Q: What surface of the target does this binder cover?

A: The target is the PpiC domain of the chaperone SurA from Alcanivorax borkumensis. The binder, a helical miniprotein of 92 residues, covers a patch of strands and loops where hydrophobic side chains and histidines lie among charged and polar groups.

Q: Here is the target sequence: VTQYHVRHVLIKADALTSAEQAQQRAIRLHDEVAAGKRQFKETAAEFSDDPGSARNGGELGWVNKGEMVPEFEQVMLNTPVGELSPVFESQFGWHFLRVDD

And here is the starting binder: SAFFRTEEGREARRKILRIARLILRALKRRDPSAGGYIFRLRMLAGKYPKFAELVLPLLEELEKHAGDDEDARDGIEAAKAVARRKIAENRQ

Predicted complex (target, then binder):
């Protein structure tokens, strides 16, 4: 059974941050990680709005196929191991993910 | 619910319970991965009302095992809020 070791960063809107501002922040952070200017795990710890995973480098664990909601799973399945996903939206805000081996 | 008696519903229940057991084990071991597993339940609960109905009582039980783990407690509280909102949105 194939499992996927997934980390993510979540950036969400709030009372002071619009959905568009959250998206732009996610894109800036994504581009900094992709360029090697920040490390993924440190970016999660400092900026992720997922309180459960942020301090653990965005760790979501080993995910079986079918265990994530469709929009997250689609990105997960289309992201090669070791690569950074594009920024994508869920009902919670804007994400990017990495599938570790 | 009648949904959970269908094959699709039984499979969904199995997946949710698998994640809940990962959370429980992580909480008992004080494993920092618990929070990530909790987010996975939060995402499912926010997307599907029938899943929110299953997830909420599981989160209430799991909360008893979180102790002083702030990240896990914050994650559980966020997930419960999402599940409650989704259930309320689906009222008939």
């Amino acid at each position: 059974v194939t499992q996927y070791h997934v980390r993510h960063v979540l950036i969400k809107a709030d009372a002071l941050t619009s959905a568009e501002q959250a998206q732009q922040r996610a894109i800036r952070l994504h581009d900094e990680v992709a360029a090697g200017k920040r490390q993924f795990k440190e970016t999660a710890a400092e900026f992720s709005d997922d309180p459960g995973s942020a301090r653990n480098g965005g760790e979501l664990g080993w995910v079986n196929k079918g265990e994530m909601v469709p929009e997250f799973e689609q990105v997960m399945l289309n992201t090669p191991v070791g690569e950074l996903s594009p920024v994508f939206e869920s009902q919670f805000g804007w994400h990017f993910l990495r599938v570790d081996d | 619910s009648a949904f959970f008696r269908t094959e699709e519903g039984r499979e969904a229940r199995r997946k949710i319970l698998r994640i809940a057991r990962l959370i429980l084990r992580a909480l008992k071991r004080r494993d920092p991965s618990a929070g990530g597993y909790i987010f996975r339940l939060r995402m499912l609960a926010g997307k599907y009302p029938k899943f929110a109905e299953l997830v909420l009582p599981l989160l209430e039980e799991l909360e008893k095992h979180a102790g002083d783990d702030e990240d896990a407690r914050d994650g559980i509280e966020a997930a419960k809020a999402v599940a409650r909102r989704k259930i309320a949105e689906n009222r008939q």

What kind of evidence describes them?

A: Every structure and outcome here is a model's prediction, and none is a laboratory measurement. Each trial is made from the running best and compared with it, and only improvements carry forward.

Q: What does the first trial, G35Q/Y37W/K47P, do?

A: It is predicted to be severely damaging. Binder Gly35 originally grazes target Gly52 and Ser53, Tyr37 rests on target Leu60 and Gly61, and Lys47 forms a salt bridge with target Glu71. The variant has no reliable placement. Crowding at position 35 or proline disrupting helix 2 could be responsible.

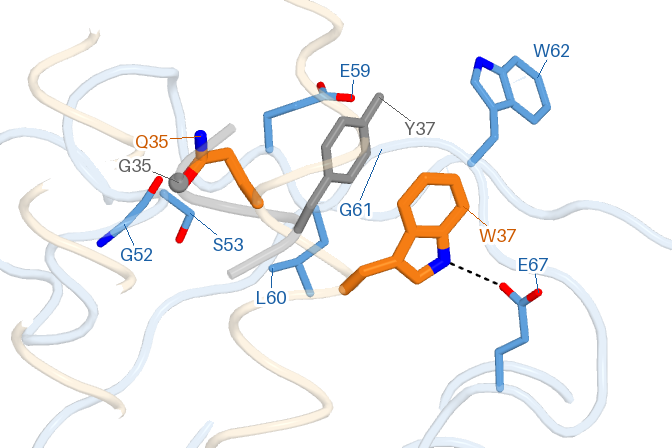
Y37W and G35Q are shown with old side chains in gray, new ones in orange and target residues, including Gly52, Ser53 and Leu60, in blue. Here and below, any dashes link polar atoms that lie close in one sampled model; the description keeps to bonds found in a majority of the models.

Q: How does P32S/S33L fare?

A: It is predicted to be tolerated, without a gain. Binder Ser32 hydrogen-bonds to target Asn56 in place of proline's packing, and Leu33 leans on target Glu59. Binder Tyr37 loses target Leu60, perhaps offsetting these additions.

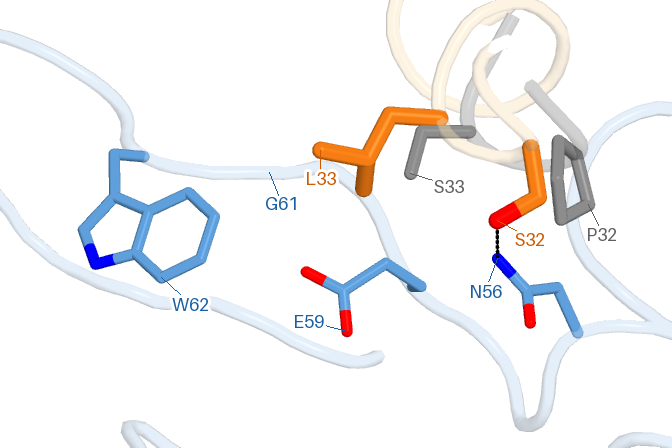
P32S and S33L appear with target Asn56 and Glu59.

Q: What about G36A?

A: The variant is far less likely to bind, by the model. Binder Gly36, in helix 2, skims target Gly52, Ser53, Glu59 and Leu60. With alanine, no convincing complex forms, suggesting that even a methyl group is too large here.

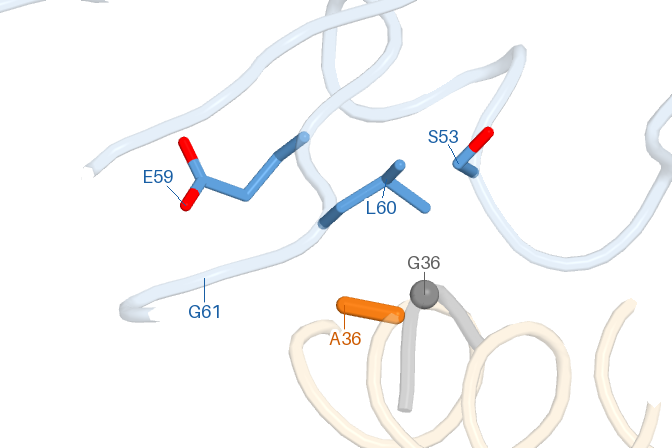
G36A is drawn beside target Ser53, Glu59 and Leu60.

Q: And R40T?

A: This substitution is predicted to be damaging. Binder Arg40 hydrogen-bonds to the backbone of target Leu60 and Trp62, lies against Leu60, Val63 and Met68, and pairs with Glu67. Threonine offers only a hydrogen bond to the target's Glu67 backbone, and probably lacks the reach and charge to replace arginine.

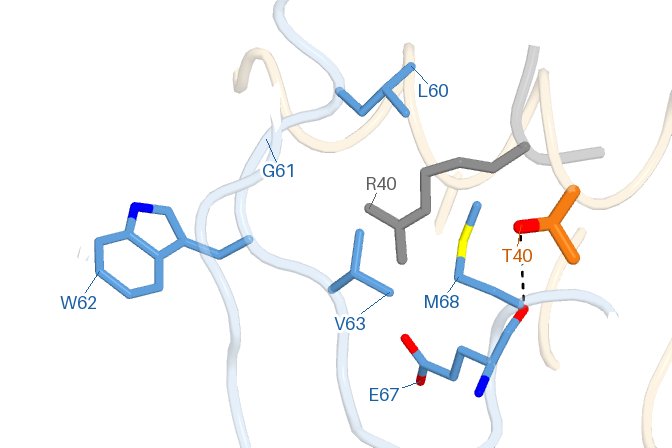
R40T is shown with target Leu60, Trp62, Glu67 and Met68.

Q: What happens with R18L/G35H/L44F?

A: Together they are predicted to be highly damaging, and the binder's position becomes uncertain. Leucine cannot keep binder Arg18's salt bridge to target Glu67. Histidine adds bulk near target Gly52, as phenylalanine does near target Val69. Any of these could contribute.

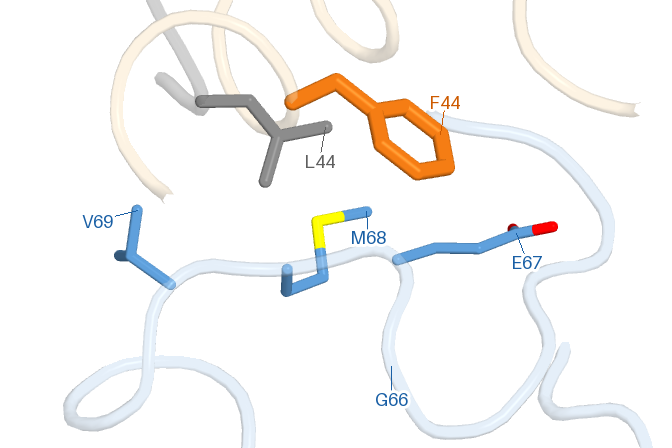
L44F appears near target Glu67 and Val69.

Q: What does G35D do alone?

A: By the model, this design is much less likely to bind. Glycine's light contact with target Gly52 and Ser53 gives way to no dependable arrangement. Since the glutamine and histidine variants also fare badly, limited space is a likelier explanation than charge alone.

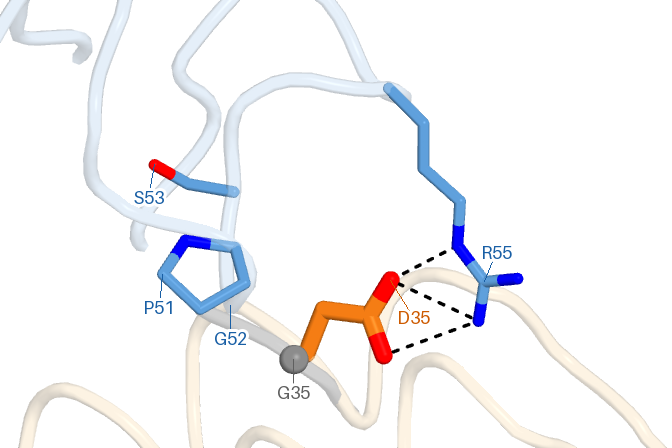
G35D is drawn with target Gly52, Ser53 and Arg55.

Q: How about R42M/E70I?

A: The pair is predicted to be advantageous and becomes the running best. Binder Arg42 touches target Phe92 but sits near target Lys12, another positive charge. Methionine keeps the packing and plausibly relieves repulsion. Binder position 70, in helix 4, only brushes target Arg55 before and after, though its contribution cannot be separated.

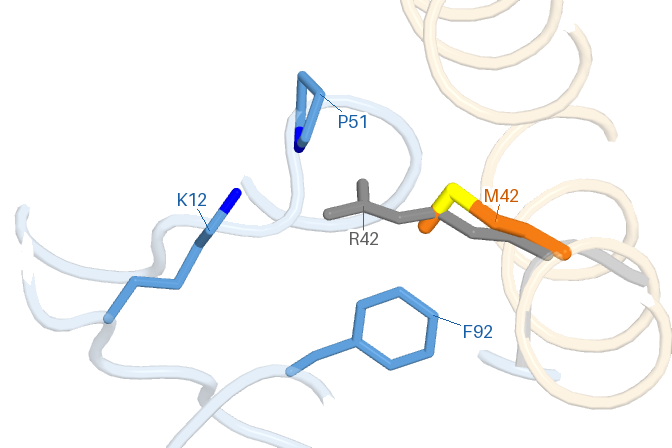
R42M is shown with target Lys12, Pro51 and Phe92.

Q: What comes of R40Y?

A: It is predicted to be strongly damaging. Tyrosine lies against target Glu67 and Met68, but arginine's salt bridge and hydrogen bonds disappear. Binder Phe39 also loses target Leu10, Phe92 and His95, so the rigid ring may unseat its neighbor.

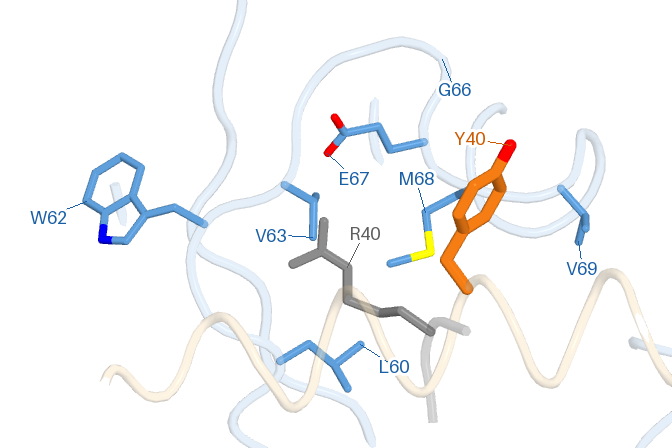
R40Y appears among target Leu60, Trp62, Glu67 and Met68.

Q: And K15R?

A: The design is about as likely to bind, by the model. At this helix 1 position, both long, positive side chains touch target Gly66 and hydrogen-bond to its backbone. The running best keeps lysine.

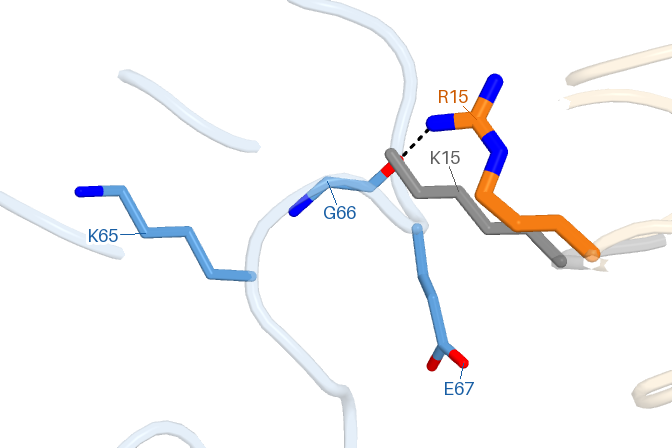
K15R is drawn beside target Lys65, Gly66 and Glu67.

Q: What is the outcome of N90Q?

A: It is predicted to be tolerated but is not carried forward. Binder position 90 lies near the end of helix 4, where neither amide makes lasting contact with the target.

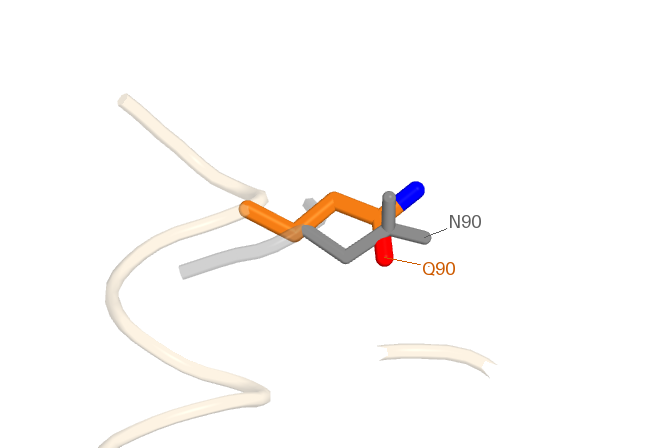
N90Q is shown with no target residue close enough to draw.

Q: How does K15N/Y37W compare?

A: It is less likely to bind, by the model. Binder Asn15 keeps the hydrogen bond to target Gly66, and Trp37 adds one to the target's Leu60 backbone. However, binder Arg40 loses its bond to target Trp62, and Phe39 loses target Leu10. These losses may outweigh the new contacts.

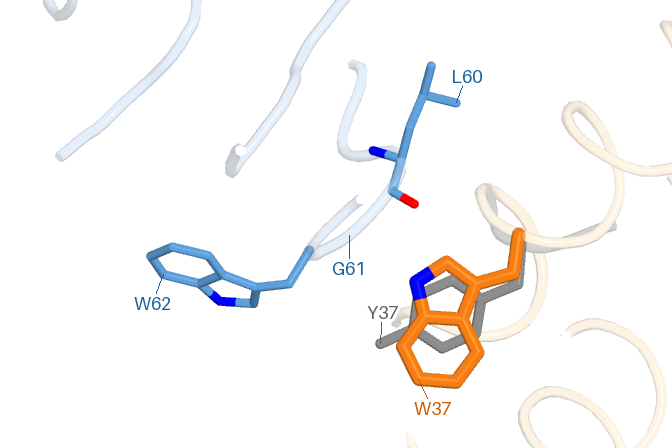
Y37W appears with target Leu60, Gly61 and Trp62.

Q: What about G36W/F39M?

A: The combination is predicted to be very damaging, leaving no trustworthy docking. Methionine replaces the binder ring that contacts target His8, Leu10, Asp50, Leu60, Phe92 and His95. Given the alanine result, though, tryptophan at binder position 36 might be enough to explain this.

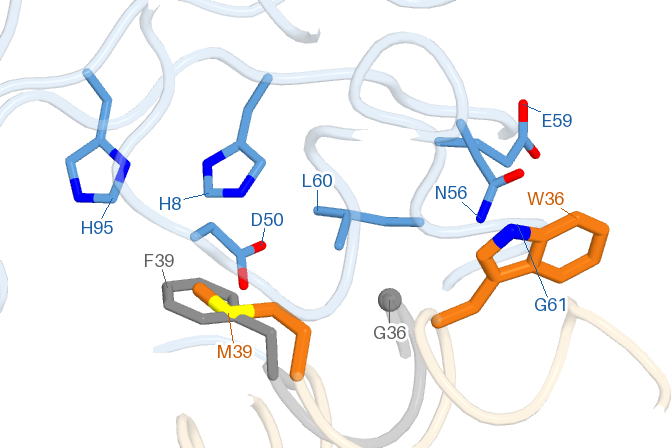
G36W and F39M are drawn with target His8, Asp50, Glu59 and Leu60.

Q: And F39Q by itself?

A: It is predicted to be damaging. Of the ring's target partners, glutamine retains only Asp50. A flexible, polar amide presumably fills this partly hydrophobic pocket less well than phenylalanine.

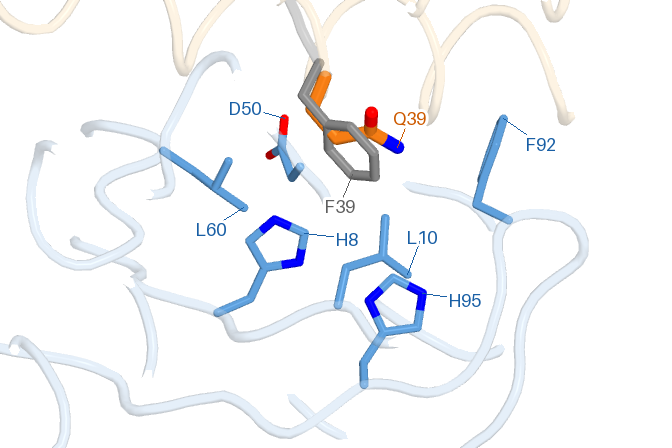
F39Q is shown among target His8, Leu10, Asp50 and Leu60.

Q: What does G35P/F39P/K47T do?

A: The variant is far less likely to bind, by the model, and finds no clear seat. It removes the binder's Phe39 ring and the Lys47 charge that pairs with target Glu71. The prolines, lacking backbone hydrogen-bond donors, may also distort helix 2.

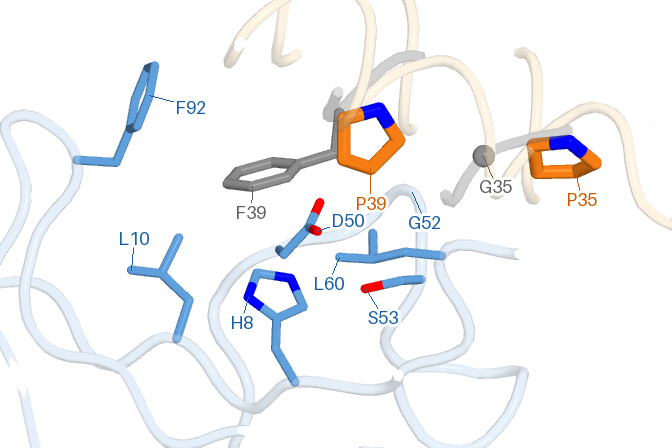
G35P and F39P appear with target His8, Asp50, Gly52 and Leu60.

Q: How does S33K fare?

A: This design is more likely to bind, by the model, and becomes the running best. Early in helix 2, serine only grazes target Asn56 and Glu59, whereas lysine lies against Glu59 and Gly61. Its length and positive charge may suit that acidic spot, although no salt bridge appears.

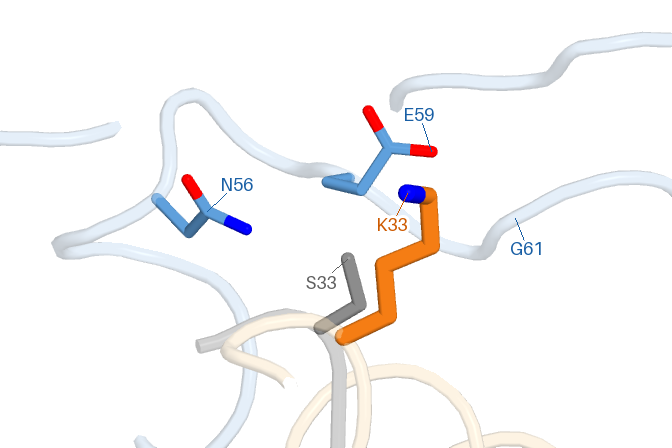
S33K is drawn beside target Asn56, Glu59 and Gly61.

Q: What happens with F39Y/M42R/L44Y?

A: The set is predicted to be severely damaging. Binder Tyr39 keeps the pocket contacts, and Tyr44 adds a hydrogen bond to the target's Glu67 backbone. But binder Arg42 restores positive charge near target Lys12, Arg40 loses its packing against target Leu60, and Met43 loses target Phe92. Repulsion or a poorly accommodated hydroxyl could contribute, but neither is isolated.

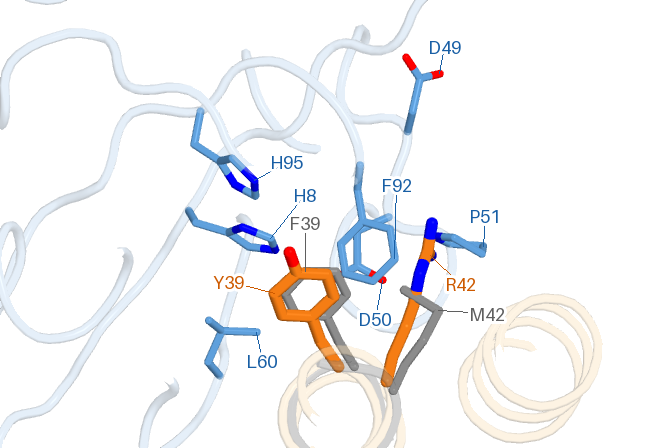
F39Y and M42R are shown with target His8, Asp50, Phe92 and His95.

Q: And K15L/I23V/D71S?

A: These are predicted to be tolerated, leaving the running best unchanged. Binder Leu15 trades a hydrogen bond to target Gly66 for contact with Glu67. Binder Ser71 gives up aspartate's salt bridge to target Arg55 but still touches Gly52. Binder position 23 has no steady target partner either way.

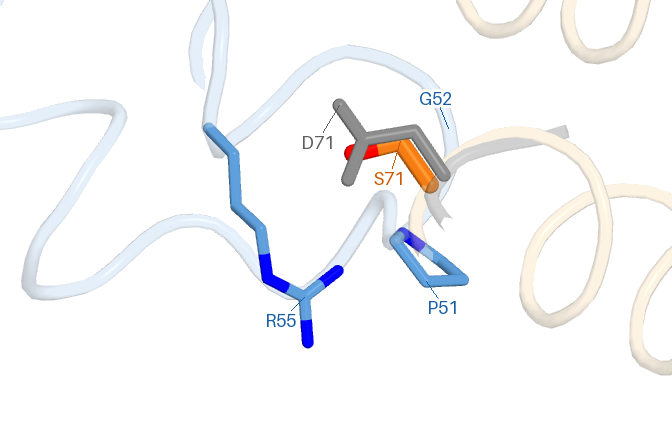
D71S appears near target Pro51, Gly52 and Arg55.

Q: What about K15L/F51S/D71S?

A: This combination is predicted to be advantageous and becomes the running best. Binder Leu15 and Ser71 give up the same polar contacts as before, while Lys47 gains hydrogen bonds to the backbone of target Gly66 and Met68, and binder Leu44 meets target Glu67. Binder position 51, in helix 3, makes no stable target contact. F51S may shift the helices indirectly, but this trial also omits I23V, so the cause remains unsettled.

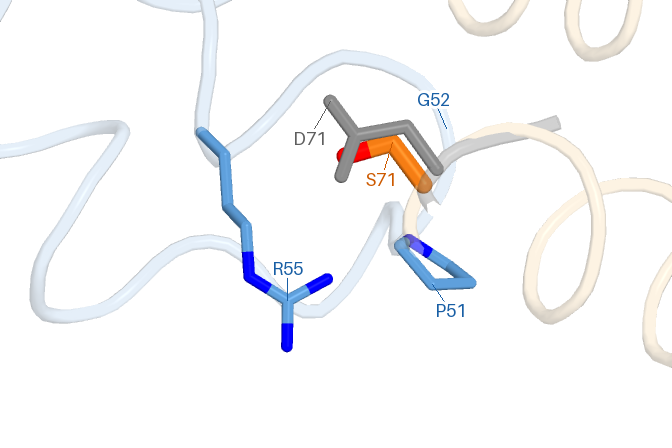
D71S is drawn with target Pro51, Gly52 and Arg55.

Q: How does M42I/S71R compare?

A: By the model, it is less likely to bind. Binder Ile42 still touches target Phe92, but Arg71 sits against the like-charged target Arg55, and binder Lys47 loses its bond to target Met68. Charge repulsion and isoleucine's weaker preference for helices are both plausible causes.

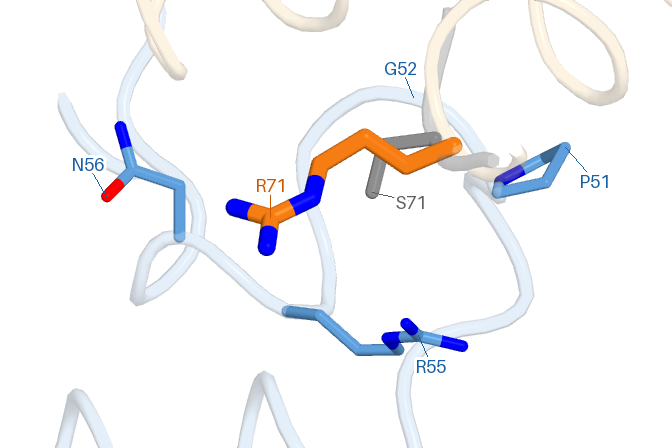
S71R is shown beside target Gly52, Arg55 and Asn56.

Q: Which design stands best overall?

A: The one carrying K15L/S33K/R42M/F51S/E70I/D71S. It is far more likely to bind than the start, by the model, and its interface is confidently predicted.

Its sequence is: SAFFRTEEGREARRLILRIARLILRALKRRDPKAGGYIFRLMMLAGKYPKSAELVLPLLEELEKHAGDDISARDGIEAAKAVARRKIAENRQ

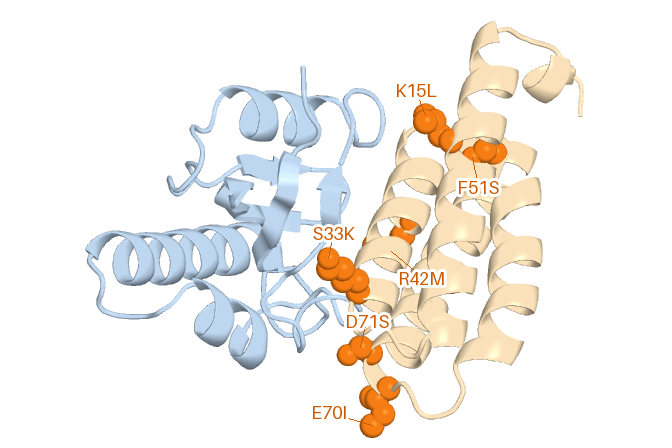
The final complex shows the target in pale blue and the binder in pale orange, with side chains that differ from the start as orange spheres.

Q: What does this target want from a binder?

A: The predictions favor an interface carried by helix 2. They favor phenylalanine at binder position 39, against target His8, Asp50 and Leu60, and arginine at 40, reaching target Glu67 and the Leu60 and Trp62 backbone. Glycines at binder positions 35 and 36 appear to allow the close approach.

Around that core, they favor lysine at binder position 33 beside target Glu59 and, as tested with E70I, methionine at 42 against target Phe92. Binder Met43 covers target Met68, Val69, Phe72 and Phe92, and binder Lys47 bonds to the target's backbone, though neither is tested alone.

The predictions argue against enlarging either glycine, making position 39 polar or replacing the binder's Arg40. Less directly, they disfavor prolines in helix 2 and positive charges beside target Lys12 or Arg55.